A helical minibinder against a bacterial PadR family regulator

The starting design was a 94-residue minibinder that laid its first and third helices against a bacterial PadR family transcriptional regulator.

Target sequence: MPKKKTEQGPLTPAVLHILLALSTGERHGYGIMKQVEADSQGKTKMGPGTLYGSMGRMMEAGLIRESDKRVDPGMDDERRIYYELTGAGRAALEAELQRYRGVVAVAEGRTAYGH

Starting binder sequence: MKLKKKINEGFEELFEELIEAMKDFAEGKITPEEFMEELKEKLKNYKEEMLELAEKSNDPEDRERIERRLRLGIDFFQHIKEIVKEENEEEKKQ

A model of the two together, with the target as the first chain:
């Protein structure tokens, strides 16, 4: 069955980085943007448009959701929306990481054989 | 299913328009006041469009999808407002 291998191709860079940013817990949109930049050591900057466009598609695909464990609204002047991975989002991230591990292993094994 | 596609396309169109307005602002083609007014108008039109779509459907899933898209749009708008607000406050410290 398909759970042994992803049926779809690789994640886009934006989706991968958003999943990584949320892998350690819920974040609001600005926090996701900053974490994406930090995770790439400044080499990838995700503008708000790309971020929110990607999040919309990811929510439709069931990879992320609005968090039920929000900061107490009484501590903020306005309600903040936090986002978190779903179980499907964690599975998609893990599958993508395994894909990269496989690609690296193949490349490292080919120096002696060519193709 | 056709309605789901329209909801998703409407959201993508909103974001494309907002990104273009941000680009025009950065290039000096519109003033800060014109920029903020354009953002407000585009969000207002988007809200109206999405509410019309919600009235066409009896499916609770479509309504929830619309509400999620509206919240994302509002969150984006608030994100931009905070960036502009922070820049204005830093200029006052000079």
């Amino acid at each position: 069955m398909p759970k042994k291998k992803t049926e779809q191709g690789p994640l886009t860079p934006a989706v991968l980085h958003i999943l990584l940013a949320l892998s350690t817990g819920e974040r609001h949109g600005y926090g996701i943007m900053k974490q994406v930049e930090a995770d790439s050591q400044g080499k990838t900057k995700m503008g708000p448009g790309t971020l929110y466009g990607s999040m919309g598609r990811m929510m439709e695909a069931g990879l992320i959701r609005e968090s039920d464990k929000r900061v107490d609204p009484g501590m903020d002047d306005e309600r903040r929306i936090y986002y978190e991975l779903t179980g499907a989002g964690r599975a998609a991230l893990e599958a993508e990481l395994q894909r990269y591990r496989g690609v690296v292993a193949v490349a490292e094994g080919r120096t002696a054989y060519g193709h | 299913m056709k309605l789901k596609k329209k909801i998703n396309e409407g959201f993508e169109e909103l974001f494309e328009e907002l990104i273009e307005a941000m680009k025009d602002f950065a290039e000096g083609k519109i003033t800060p006041e014109e920029f903020m007014e354009e953002l407000k108008e585009k969000l207002k039109n988007y809200k109206e469009e999405m509410l019309e779509l919600a009235e066409k459907s009896n499916d609770p899933e479509d309504r929830e999808r619309i509400e999620r898209r509206l919240r994302l749009g509002i969150d984006f708008f608030q994100h931009i407002k905070e960036i502009v607000k922070e820049e204005n406050e830093e200029e006052k410290k000079q």

All structures and effects on binding described here were computed, and none has been tested by experiment.

Helix 3 supplied most of the interface. Binder L72 sat among target Y52, M55, M59 and Y83, binder F76 covered target P48, G49 and Y52, and binder R71 paired with target E66. From helix 1, F11 and F15 lay along the target helix bearing G49, G53 and G56, where the absence of side chains allows a close approach.

Each variant was compared with the reference, meaning the best design up to that point. The first was R68->M, at a binder arginine that only grazed target M59 and E60. It was predicted to be harmless but brought no gain, and was not kept. The methionine settled against target M59, while binder F76 lost touch with target G49.

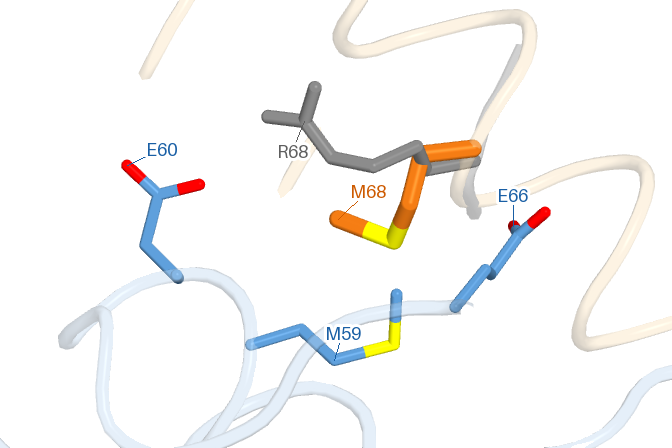
R68->M, with the old side chain in gray, the new one in orange, and target M59, E60 and E66 in blue. Each close-up shows one of several predicted models, with close polar atoms joined by dashes; some don't hold up in repeat predictions, and the text doesn't count them.

K4->Y and F76->V came together. Binder K4 had formed a salt bridge with target E60, and binder F76 had covered target P48, G49 and Y52. The pair was predicted to bind worse and was dropped. The binder could not be placed reliably, so the loss of the charge pair, the ring or both may have been responsible.

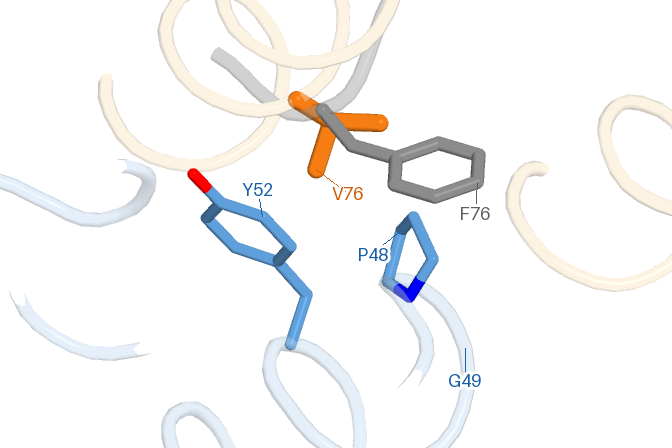
F76->V beside target P48, G49 and Y52.

H79->F replaced a histidine that touched target Y30 and M33 and hydrogen-bonded to target Y52. Predicted binding hardly moved, and the starting design remained the reference. The phenyl ring reached further, to target G29, P48 and L51, but could not make the hydrogen bond, and contacts with target G56, R57 and E60 were lost elsewhere. Gains and losses may have cancelled.

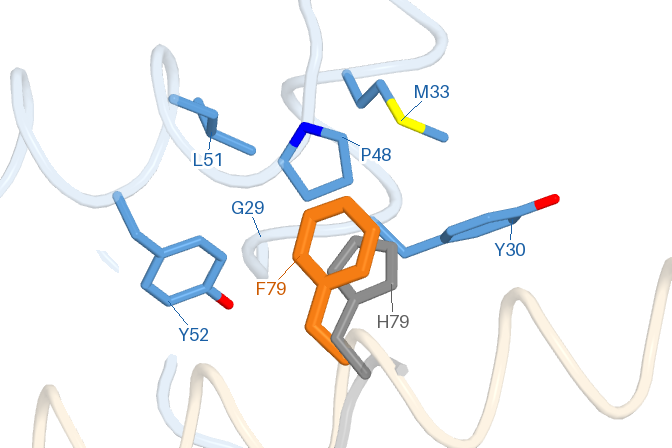
H79->F among target G29, Y30, M33, P48, L51 and Y52.

D75->S shortened an aspartate that hydrogen-bonded to target Y52 and Y83 and leaned on target I81. This was expected to enhance affinity, and it became the reference. Serine still bonded to both tyrosines, with a backbone bond in the case of target Y52, and binder K40 and I74 picked up the target loop from P73 to M75. Burying a carboxylate is costly, so a small neutral hydroxyl probably suited these aromatic surroundings better.

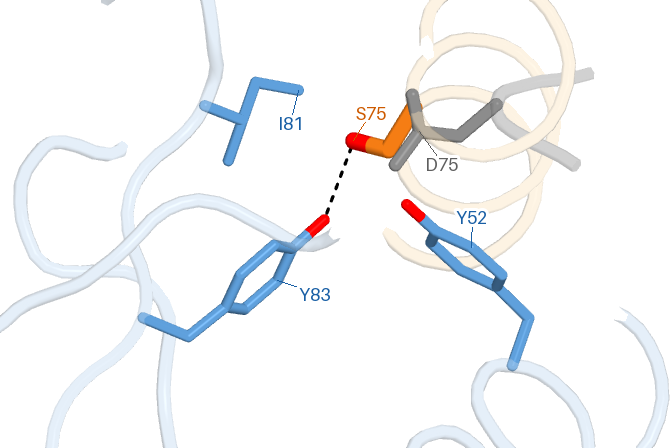
D75->S with target Y52, I81 and Y83.

On that background, E86->Y replaced a glutamate hydrogen-bonded to target Y30. The substitution was predicted to be neutral and was left behind. Tyrosine merely brushed target Y30, suggesting that the original bond at this edge of the interface was dispensable.

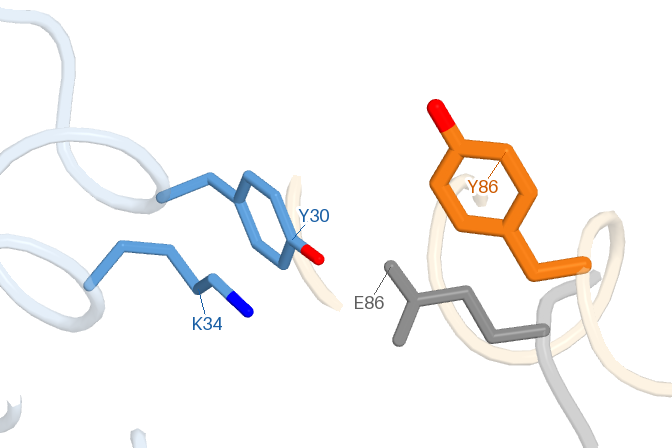
E86->Y near target Y30 and K34.

F77->M removed a ring that rested on target M75. Expected affinity stayed about level, so phenylalanine was retained. Methionine found no lasting partner, and the contacts of binder K40 and I74 with the same target loop disappeared too. That loop therefore seemed to contribute little.

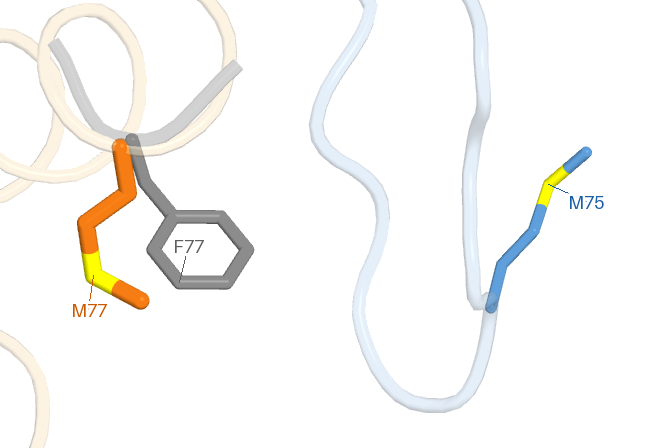
F77->M beside target M75.

R68->K exchanged one positive side chain for another where the binder met target M59. No real change in binding was predicted, and the reference stood. Lysine lay against the same methionine, presumably using its aliphatic stem as arginine had.

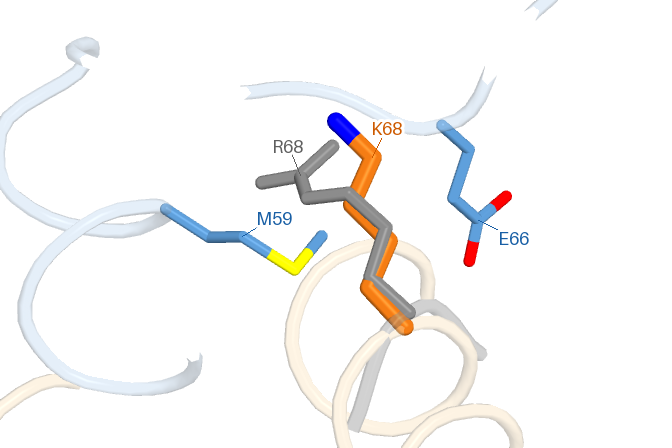
R68->K near target M59 and E66.

The next variant combined I74->L with I80->K. Binder I74 had touched target P73, G74 and M75, and binder I80 had rested on target P48. The combination was predicted to destabilize the complex severely and was discarded. No dependable bound arrangement emerged. Putting a charge against the nonpolar proline seemed the likelier cause, but neither substitution was tried alone.

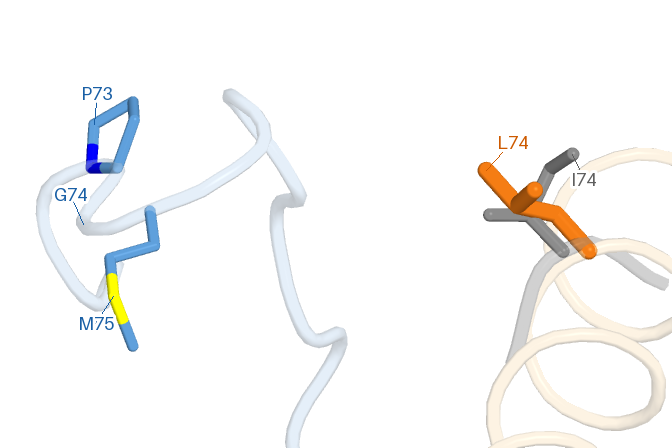
I74->L beside target P73, G74 and M75.

R65->A trimmed an arginine that, in this reference, only skimmed target E60. The truncation was predicted to be harmless, though it was not adopted. Alanine made no persistent contact, and binder Q78 lost its bond to the backbone of target R79. Apparently neither interaction was essential.

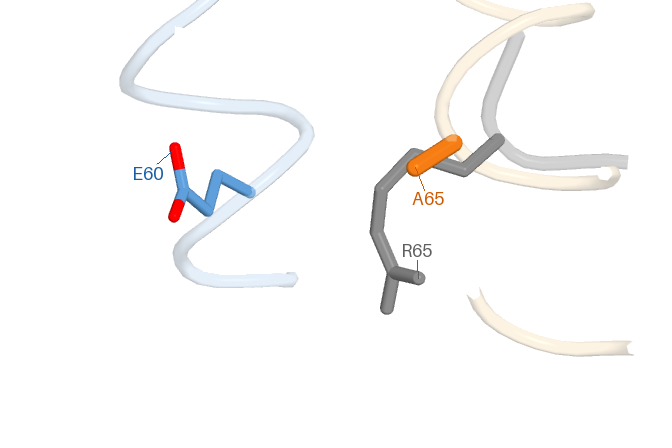
R65->A near target E60.

I74->W put a much larger side chain where isoleucine had met target P73, G74 and M75. The variant was predicted to bind about equally well and was set aside. Tryptophan made only glancing contact with target D77, R79 and I81, while binder K40 and F77 let go of target M75. Again, holding that loop appeared to matter little.

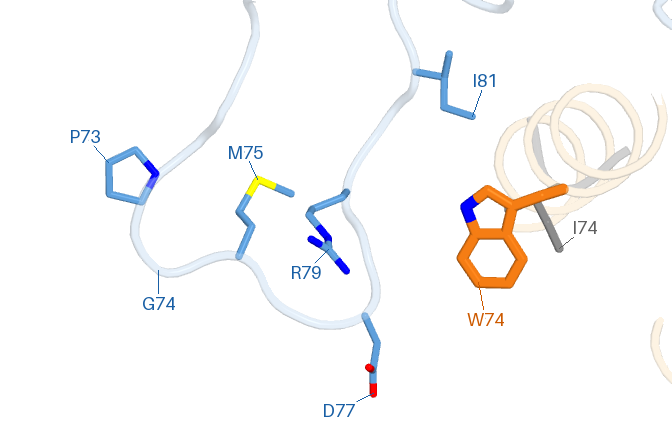
I74->W with target P73, G74, M75, D77, R79 and I81.

N8->V was then paired with R68->M. Binder N8 had been at the fringe of target E60, and binder R68 lay against target M59. Together they were predicted to be helpful, and both joined S75 in the reference. Valine remained marginal to the interface, whereas methionine contacted both target M59 and E60. A snugger nonpolar fit is plausible, but R68->M alone had been neutral in the starting design and N8->V was never isolated, so the credit belongs to the pair.

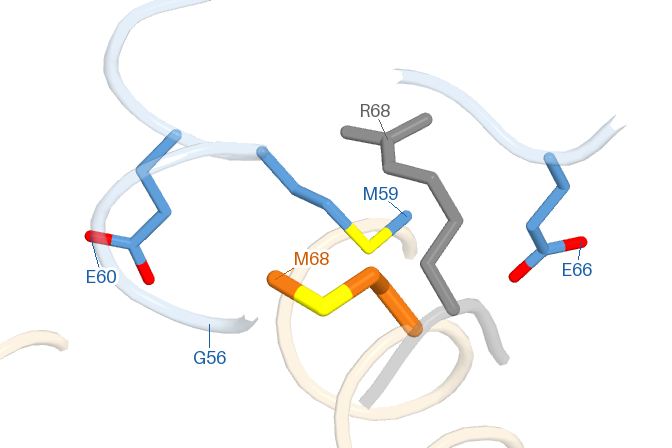
R68->M with target G56, M59, E60 and E66.

L72->Q introduced an amide where leucine nestled among target M55, M59 and Y83. It was expected to reduce affinity sharply and was rejected. Glutamine still touched target M59 and even hydrogen-bonded to target Y83, but it lost target M55. The new bond probably could not repay the cost of taking a polar group out of water and into a greasy pocket.

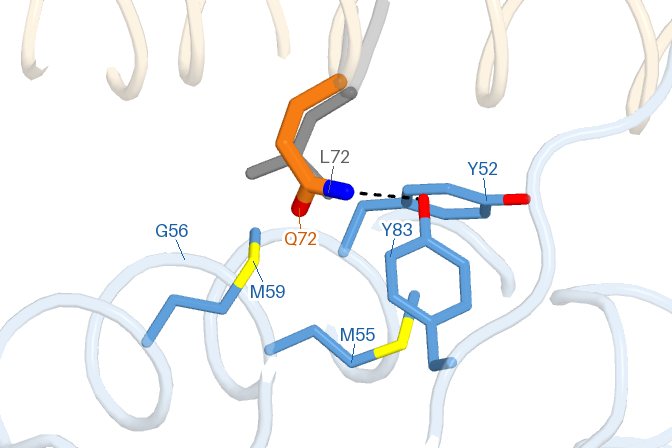
L72->Q among target Y52, M55, G56, M59 and Y83.

H79->F came up again on the newer reference, where histidine still contacted target Y30, M33 and Y52. Once more the predicted effect was negligible, and histidine stayed. The ring spread onto target G29, P48 and L51 at the expense of the hydrogen bond to target Y52, which looked like the same even trade.

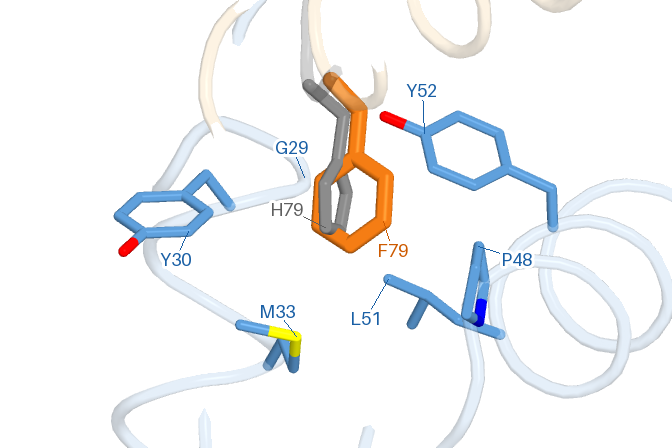
H79->F with target G29, Y30, M33, P48, L51 and Y52.

L72->R placed a long, charged side chain at the leucine's site among target M55, M59 and Y83. This variant was predicted to bind far worse and went no further. Its placement on the target was too uncertain to read contacts from, but together with the glutamine result it suggested that this pocket needs a nonpolar occupant.

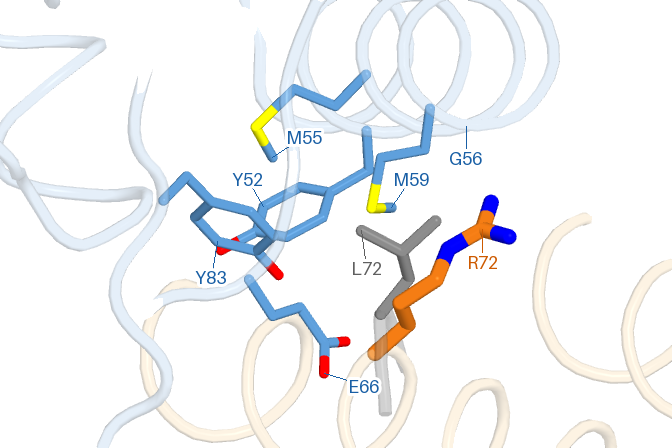
L72->R among target Y52, M55, M59, E66 and Y83.

H79->V put a small branched residue in place of the histidine next to target Y30, M33 and Y52. Modeled stability was essentially unchanged, as was the reference. Valine kept those neighbors and added target G29, without a hydrogen bond of its own. A ring was apparently unnecessary here.

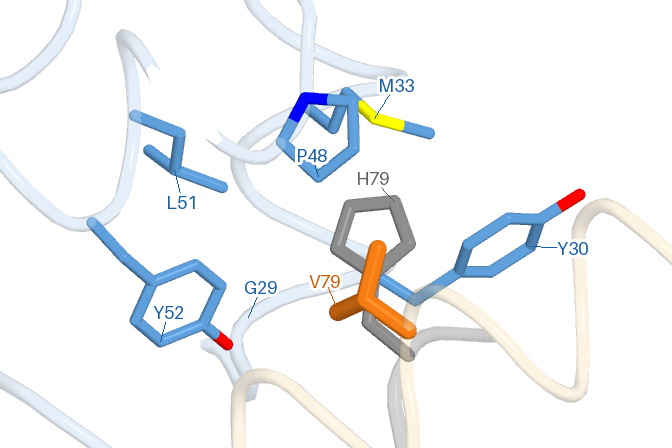
H79->V near target G29, Y30, M33 and Y52.

H79->T replaced the same histidine, with its bond to target Y52 and its contacts with target Y30 and M33. Threonine was predicted to stabilize the complex and was carried forward. It preserved the hydrogen bond to target Y52 and added one to the backbone of target Y30. Because valine has nearly the same shape and had given no gain, the hydroxyl was the likely source of the advantage.

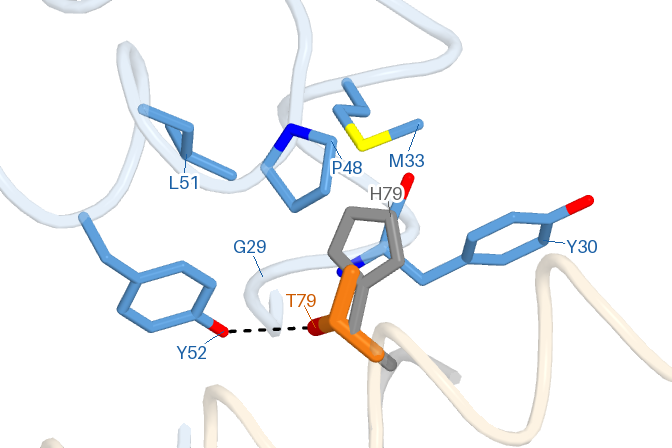
H79->T near target G29, Y30, M33 and Y52.

R69->S shortened an arginine that lay over target G56 and formed a salt bridge with target E60. The change was predicted to be harmful and was not retained. Serine had no stable hold on the target, and binder M68 slipped off target M59, although binder K4 now paired with target E60. Losing the cover over the glycine, or the charge pair with no packing in return, could explain the cost.

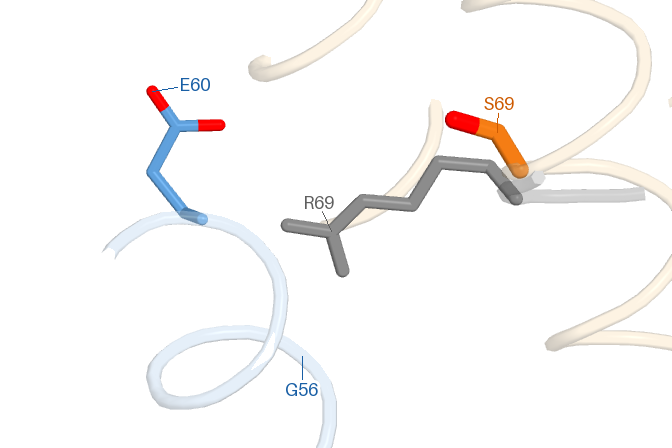
R69->S near target G56 and E60.

R69->Y exchanged that same arginine, spanning target G56 and E60, for an aromatic residue. Better binding was predicted, making this the new reference. Tyrosine gave up the salt bridge but stayed on target G56, while binder L72 regained target M59 and binder I80 regained target P48. Taken with serine, this suggested that covering the flat glycine surface mattered more than charge.

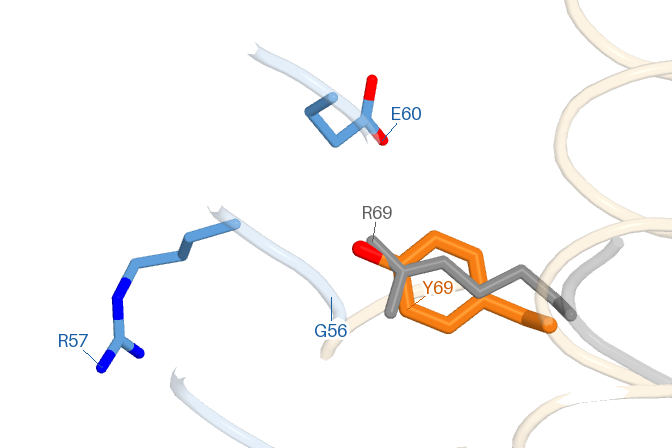
R69->Y with target G56, R57 and E60.

E82->D removed a methylene from a glutamate that rested on target Y30 and paired with target R80. It was expected to reduce affinity, so glutamate was kept. Aspartate made both of the same interactions, and the contacts therefore did not explain the loss.

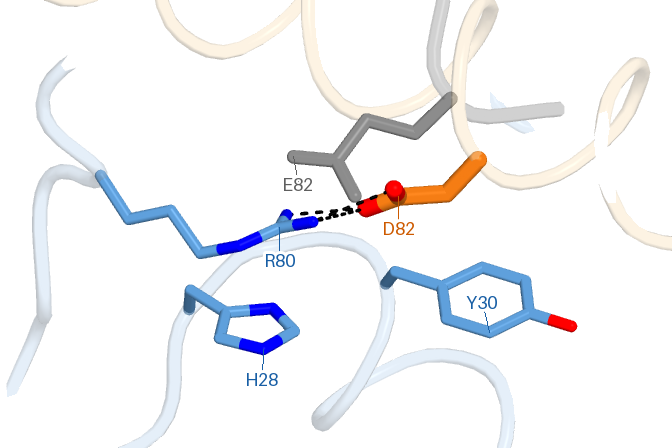
E82->D with target H28, Y30 and R80.

The best design overall carried N8->V, R68->M, R69->Y, D75->S and H79->T. It was predicted to bind far better than the starting design, with a confidently modeled interface.

Final binder sequence: MKLKKKIVEGFEELFEELIEAMKDFAEGKITPEEFMEELKEKLKNYKEEMLELAEKSNDPEDRERIEMYLRLGISFFQTIKEIVKEENEEEKKQ

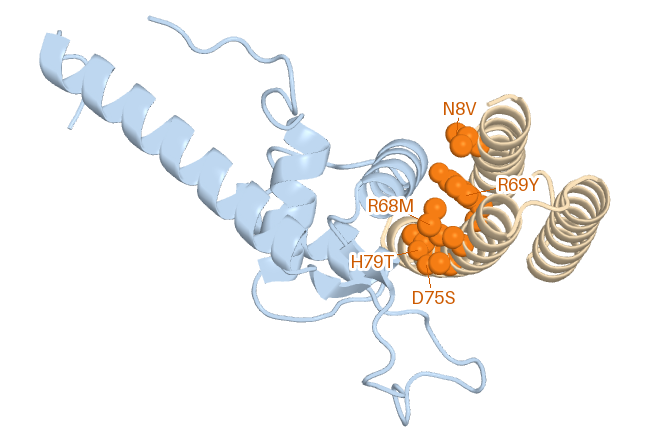
The final complex, with the target in pale blue, the binder in pale orange and the substituted side chains as orange spheres.

For this target, the predictions favor an interface carried by binder helix 3, supported by F11 and F15 from helix 1 around target Y52. At its center, binder position 72 needs a nonpolar side chain such as leucine against target M55, M59 and Y83. Small hydroxyl residues suit the nearby target tyrosines, with serine at binder position 75 and threonine at 79. Tyrosine at binder position 69 is favored over target G56, and glutamate at binder position 82 beside target R80. Binder M68 and V8 are supported only as a pair, and binder F76 and I80 are probably worth preserving over target P48, though each was changed only alongside another residue.

The predictions argue against polar or charged residues at binder position 72, a side chain as short as serine at 69, and aspartate at 82. The single substitutions tried at binder positions 65, 74, 77 and 86 made little difference, so the modeled complexes favor attention to the middle of helix 3's binding face over extra contacts with the target loop from P73 to M75.